# Reading a minibinder interface on a DinB family protein

The target, a DinB family protein from a Dehalococcoidia bacterium: MEREMPEDSIALLLTQIDGARAELRALLRGLPEQAITQRPPSGKWSVLENVRHLLFAKQAHIAKLLRERPAWSPLGFTPESMRATRKLPEITADGPGIDGVWAAWDDVHQGTVRRVNAARPPETERALTRHLKHLQAHQLVIERLVRQRSK

The starting design, a 90-residue minibinder: DDDDDDDLEEFIILLYELLDELEEAEDDMDPREFQEMLDEFEEILSRFKAANDDDDADGDDDDDSPSPFAAFIQLFQQELDYFRKKFKKQ

The site is largely helical and rich in positive charge. Target Arg126, Arg130, Lys133 and Arg144 run along it, with Ala137, Leu140 and Val141 forming a nonpolar patch and Lys44, His61, Lys64 and Glu123 nearby. The binder faces it with its first and third helices.

All structures and binding outcomes here come from computation, and none is measured. Each variant is built on the running best, initially the starting design, and compared with it.

## Along the first helix

Which is predicted to bind more tightly, the E9I variant or the running best?

Result: The variant, in the model. Binder Glu9 lies against target Arg144 and forms a salt bridge with it. Isoleucine gives up the charge pair but stays against Arg144 and also reaches target Leu140 and Val141. Covering this nonpolar patch seems to be worth more than the bridge. E9I is carried forward.

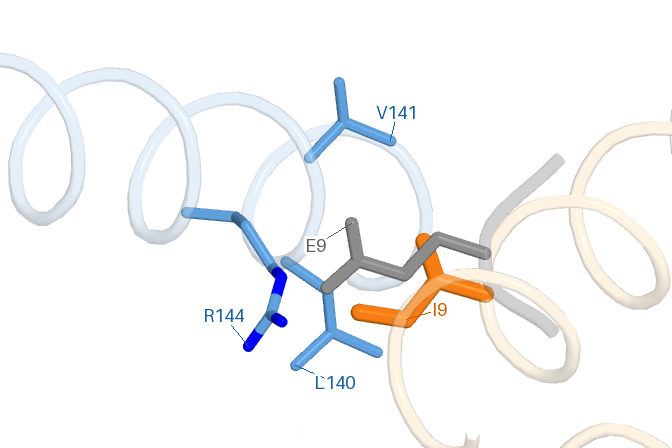
E9I beside target Leu140, Val141 and Arg144, with the old side chain in gray, the new one in orange and target residues in blue. Throughout, dashed lines are the polar contacts of just the one model drawn; a bond that most other predictions lack is treated as absent in the text.

Is the binder expected to be worse than the running best after Y16G?

Result: Yes, its predicted binding is far weaker. The ring of binder Tyr16 rests against target Lys133 and His134, whereas glycine offers only a backbone hydrogen bond to target Arg130. Binder Ile12 picks up target Ala137, but several other contacts disappear, including that of binder Phe69 with target Leu140. Glycine probably leaves a gap and may also loosen the helix.

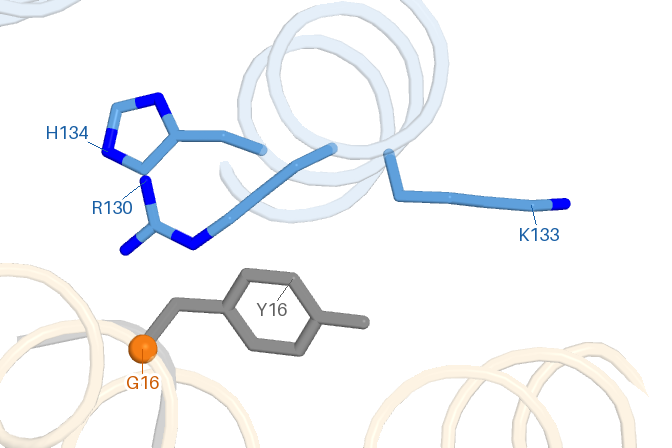
Y16G with target Arg130, Lys133 and His134.

If the binder carried I13S, would its modelled binding get stronger?

Result: No, it would stay about the same. Binder Ile13 sits against target Ala137, His138 and Val141, and the small, polar serine only grazes the last two. Neighbours may compensate: binder Ile12 and Tyr16 now meet Ala137, and binder Asp20 gains a hydrogen bond to target His134. The running best keeps Ile13.

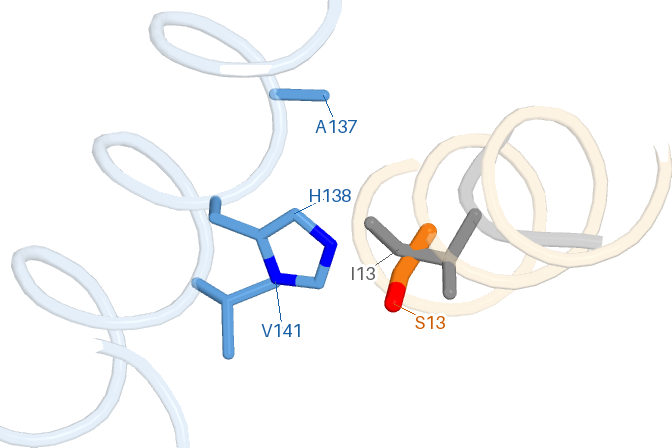
I13S with target Ala137, His138 and Val141.

Should we expect D20Y to keep, gain or lose binding?

Result: It is predicted to lose a great deal. Binder Asp20 makes a hydrogen bond to target His61 and a salt bridge to target Arg130. Tyrosine makes neither and merely brushes target Phe56, Ala60 and Arg130. A short carboxylate appears to suit this polar spot much better than a bulky, neutral ring. Asp20 stays.

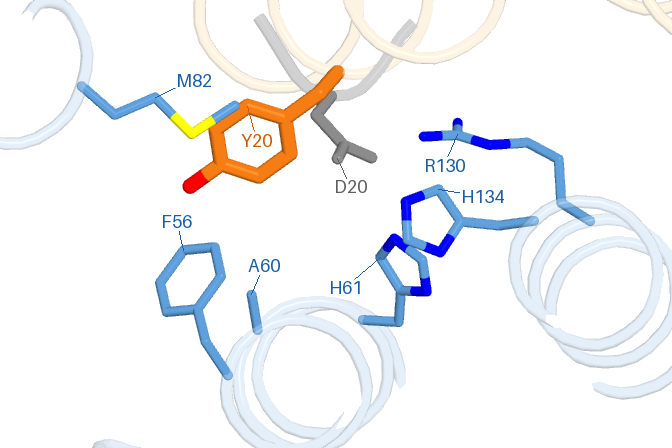
D20Y among target Phe56, Ala60, His61, Met82, Arg130 and His134.

Between the Y16H variant and the running best, which should hold the target more tightly?

Result: The prediction favors the variant. Histidine at binder position 16 lies against target Lys133 and His134, just as tyrosine does. A few contacts elsewhere lapse, including the salt bridge from binder Glu26 to target Lys64, so the contacts do not explain the gain. Taken with the glycine result, it suggests that a ring is useful here and that a smaller one fits well. The running best now carries E9I+Y16H.

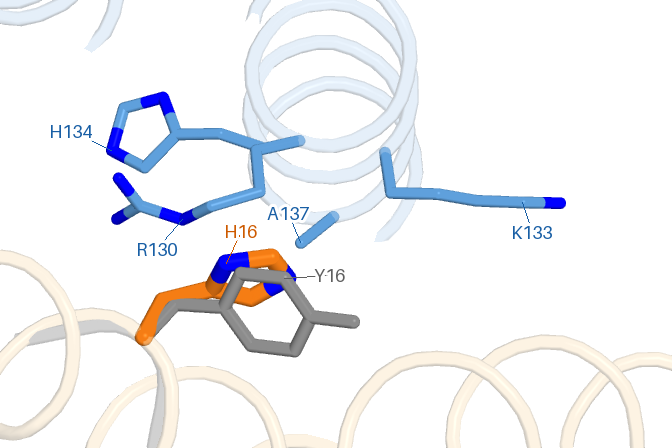
Y16H with target Arg130, Lys133, His134 and Ala137.

Does E23Q make a worse binder than the running best in the model?

Result: Yes, a far worse one by prediction. Binder Glu23 forms salt bridges with target Arg126 and Arg130, rests against target Lys64 and shares a backbone hydrogen bond with it. With glutamine, the binder cannot be placed reliably, so its new contacts are unknown. The two side chains are nearly the same size, which points to the negative charge as the feature that matters.

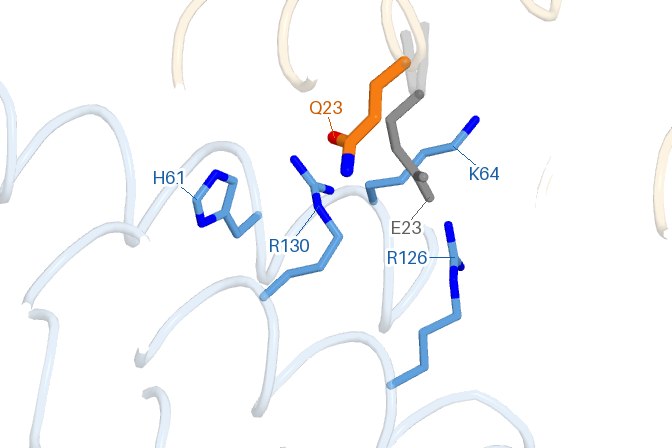
E23Q, with the variant laid onto the earlier design's pose, near target His61, Lys64, Arg126 and Arg130.

## The third helix and the margins of the site

Would Y82W strengthen predicted binding?

Result: No, it would remain much as it is. On the third helix, binder Tyr82 leans against target Arg126. Tryptophan keeps that contact and extends to target Glu123. Either aromatic ring can lie along an arginine, and the extra reach brings no clear benefit here. The running best keeps Tyr82.

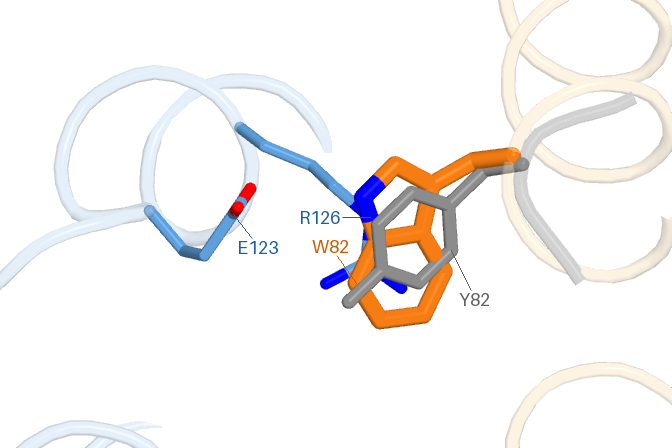
Y82W with target Glu123 and Arg126.

Is the D5W variant likely to keep, gain or lose binding?

Result: It is expected to keep it. Near the start of the first helix, binder Asp5 forms a salt bridge with target Arg144. Tryptophan finds no lasting partner, while binder Asp6 settles against that arginine. With other acids close by, this particular bridge seems dispensable. The mutation is not carried forward.

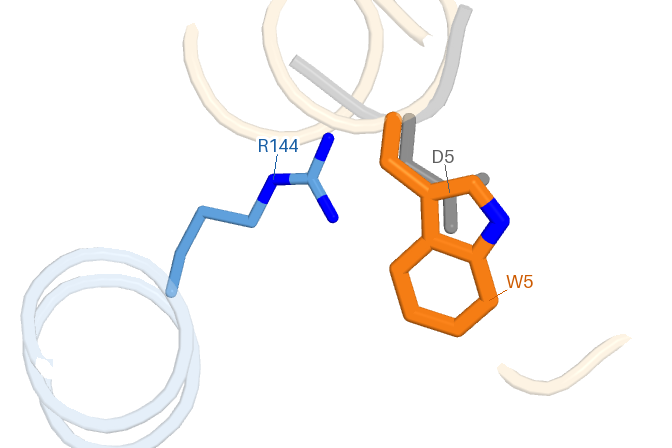
D5W near target Arg144.

Compare E79Q+Y82Q with the running best: which has the stronger computed binding?

Result: The running best, by a wide margin. On the third helix, binder Glu79 lies along target Arg126 and Arg130 and pairs with the charge of Arg126, which binder Tyr82 also touches. Neither glutamine keeps a consistent contact, and the binder adopts a different pose. An acid and a ring are removed together, so the loss cannot be assigned to either alone.

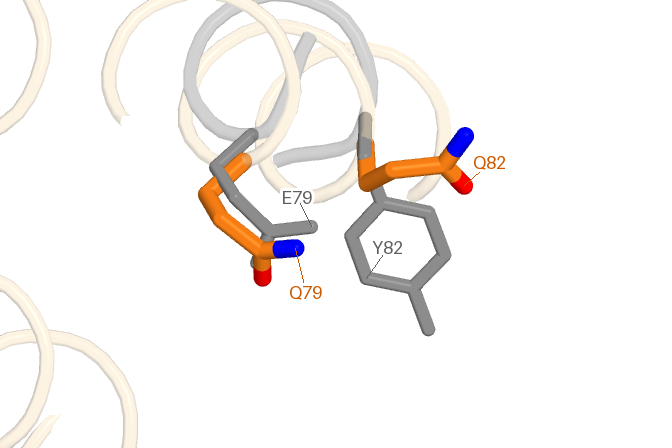
E79Q+Y82Q, with the old binder laid onto the new pose and no target residue close enough to be drawn.

Is predicted binding any worse after E21R?

Result: No, it is about the same. Binder Glu21, on the first helix, only skims target Ser81 and Arg86, and arginine has no regular contact at all. The position probably lies far enough toward the edge to tolerate a reversed charge. The running best is unchanged.

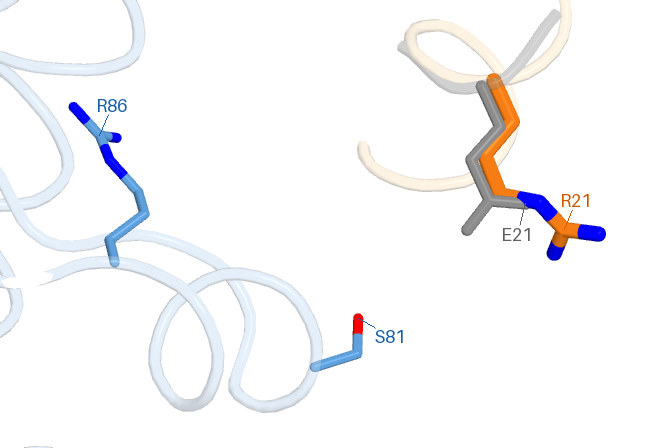
E21R near target Ser81 and Arg86.

If the binder carried E17V, would the model have it bind more strongly?

Result: No, predicted binding would weaken sharply. Binder Glu17, also on the first helix, has only a faint contact with target Pro79. Valine rests against target Met82, binder Ile9 regains target Val141, and binder Glu79 loses its packing with target Arg126. These shifts do not clearly account for so large a drop. Valine's poor fit to helices or the loss of a negative charge could contribute. Glu17 stays.

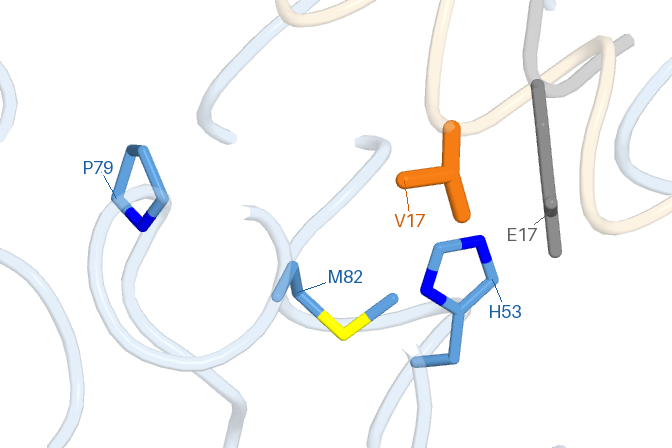
E17V with target His53, Pro79 and Met82.

What is expected of F83Y: binding kept, gained or lost?

Result: Binding is likely to be kept. Binder Phe83, on the third helix, just reaches target Arg126, and the hydroxyl of tyrosine adds a hydrogen bond to it. Binder Glu26 regains its salt bridge with target Lys64, but binder Glu23 loses its bridge with Arg126. The gains and the loss may cancel, and the running best keeps Phe83.

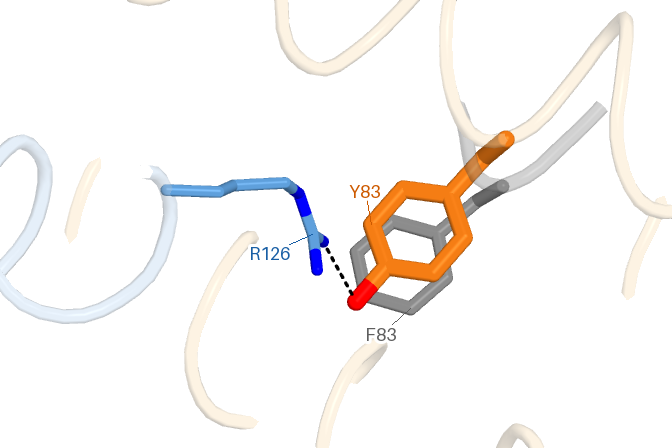
F83Y beside target Arg126.

## The nonpolar patch and the basic cluster

Which is modelled as the tighter binder, the I13V variant or the running best?

Result: Neither, as the predictions look equivalent. Valine is one carbon shorter than binder Ile13. It no longer covers target Ala137 and His138, and retains only a light touch on target Val141. Since serine is tolerated too, this first-helix position seems to contribute less than its contacts suggest. Ile13 remains.

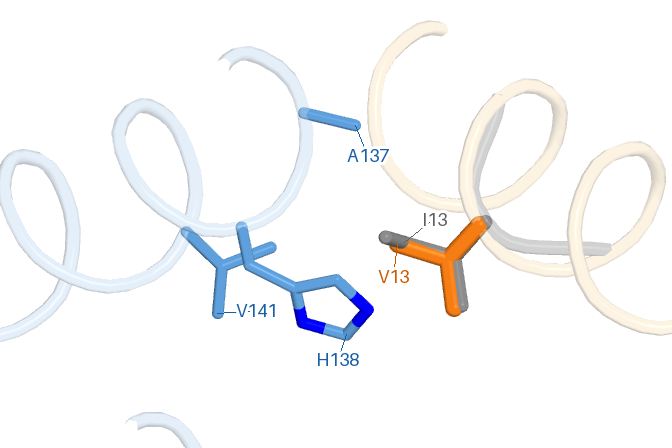
I13V with target Ala137, His138 and Val141.

Does the binder fare worse than the running best after E79D?

Result: Yes, its computed binding is much weaker. Aspartate at binder position 79 keeps the salt bridge with target Arg126, but no longer lies along Arg126 and Arg130 as glutamate does. Charge alone is apparently insufficient, and the extra methylene of glutamate may supply the reach needed to fit against both arginines. Glu79 is retained.

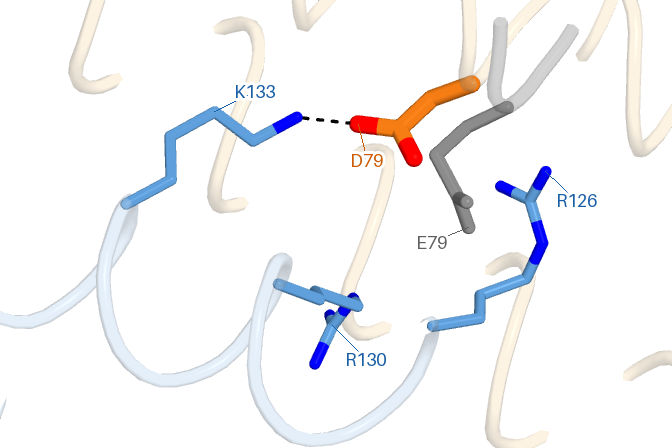
E79D with target Arg126, Arg130 and Lys133.

Would E23L+E79A give stronger predicted binding?

Result: No, the prediction is far weaker. Binder Glu23 and Glu79 both engage target Arg126 and Arg130, one from each contacting helix. Leucine and alanine cannot pair with those charges, and the model finds no dependable placement for the binder. This variant does not separate the two mutations, but it agrees with the losses from E23Q and E79D individually. Both glutamates stay.

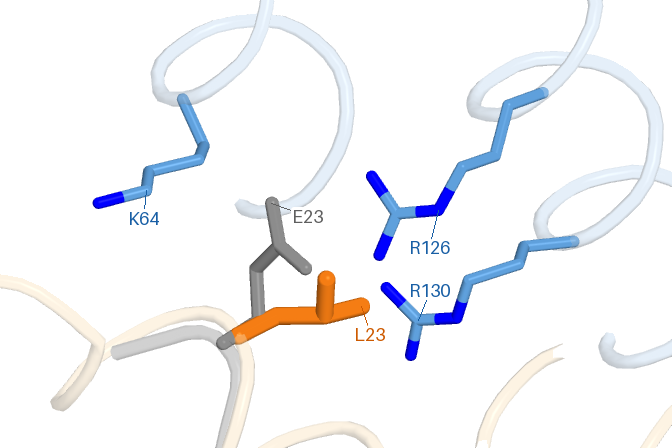
E23L from the double variant, laid onto the earlier design's pose, near target Lys64, Arg126 and Arg130.

Should E26R+Y82W be expected to keep, gain or lose binding?

Result: It is predicted to gain. At the end of the first helix, binder Glu26 has only a marginal contact with target Lys64. Arginine forms a salt bridge with target Glu123, although it also approaches the positive charges of target Lys64, Arg67 and Arg126. Binder Trp82 touches Glu123 as well as the Arg126 that tyrosine meets.

Y82W alone makes little difference on the same background, so the gain probably depends on Arg26, by itself or in concert with the tryptophan. Both mutations are carried forward.

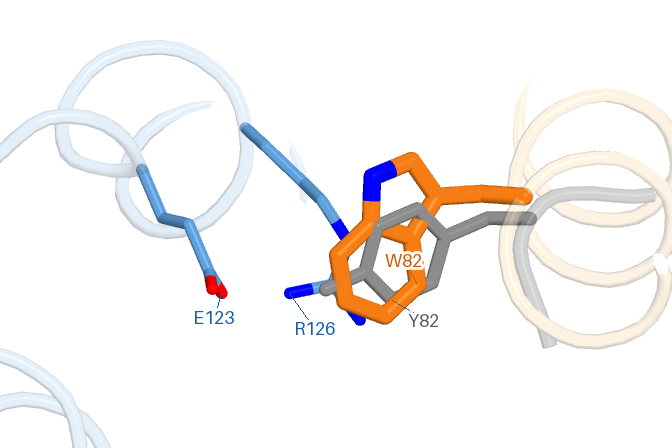
Y82W from the double variant, with target Glu123 and Arg126.

## What the target wants from a binder

The best design overall carries E9I+Y16H+E26R+Y82W. It has a confidently modelled interface and is predicted to bind far better than the starting design.

Its sequence: DDDDDDDLIEFIILLHELLDELEEARDDMDPREFQEMLDEFEEILSRFKAANDDDDADGDDDDDSPSPFAAFIQLFQQELDWFRKKFKKQ

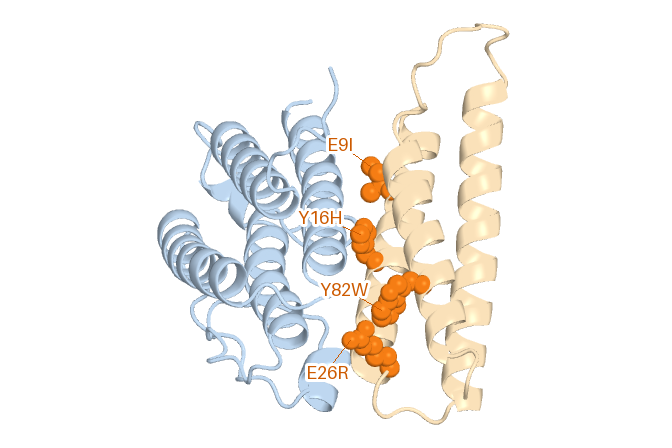
The whole final complex, with the target in pale blue, the binder in pale orange and the side chains that differ from the start as orange spheres.

The predictions favor well-placed acids facing target Arg126 and Arg130. Binder Asp20, Glu23 and Glu79 appear to carry this part of the interface. Position 23 seems to need its charge, and position 79 the full length of glutamate. At the rim, the predictions favor binder Arg26 paired with target Glu123, a change tested only alongside Trp82. Either tyrosine or tryptophan serves at binder position 82.

Farther along the site, the predictions favor nonpolar isoleucine at binder position 9, against target Leu140 and Arg144, and a compact histidine ring at position 16, against target Lys133 and His134. Binder Phe72 and Leu75 also lie against the target, but their importance is untested. Binder positions 5, 13, 21 and 83 tolerate the mutations tried without a predicted gain.

The predictions argue against neutralizing binder Glu23, shortening Glu79, replacing Asp20 with a bulky ring, or putting glycine at position 16. They also disfavor valine at position 17, despite how little of the target Glu17 touches.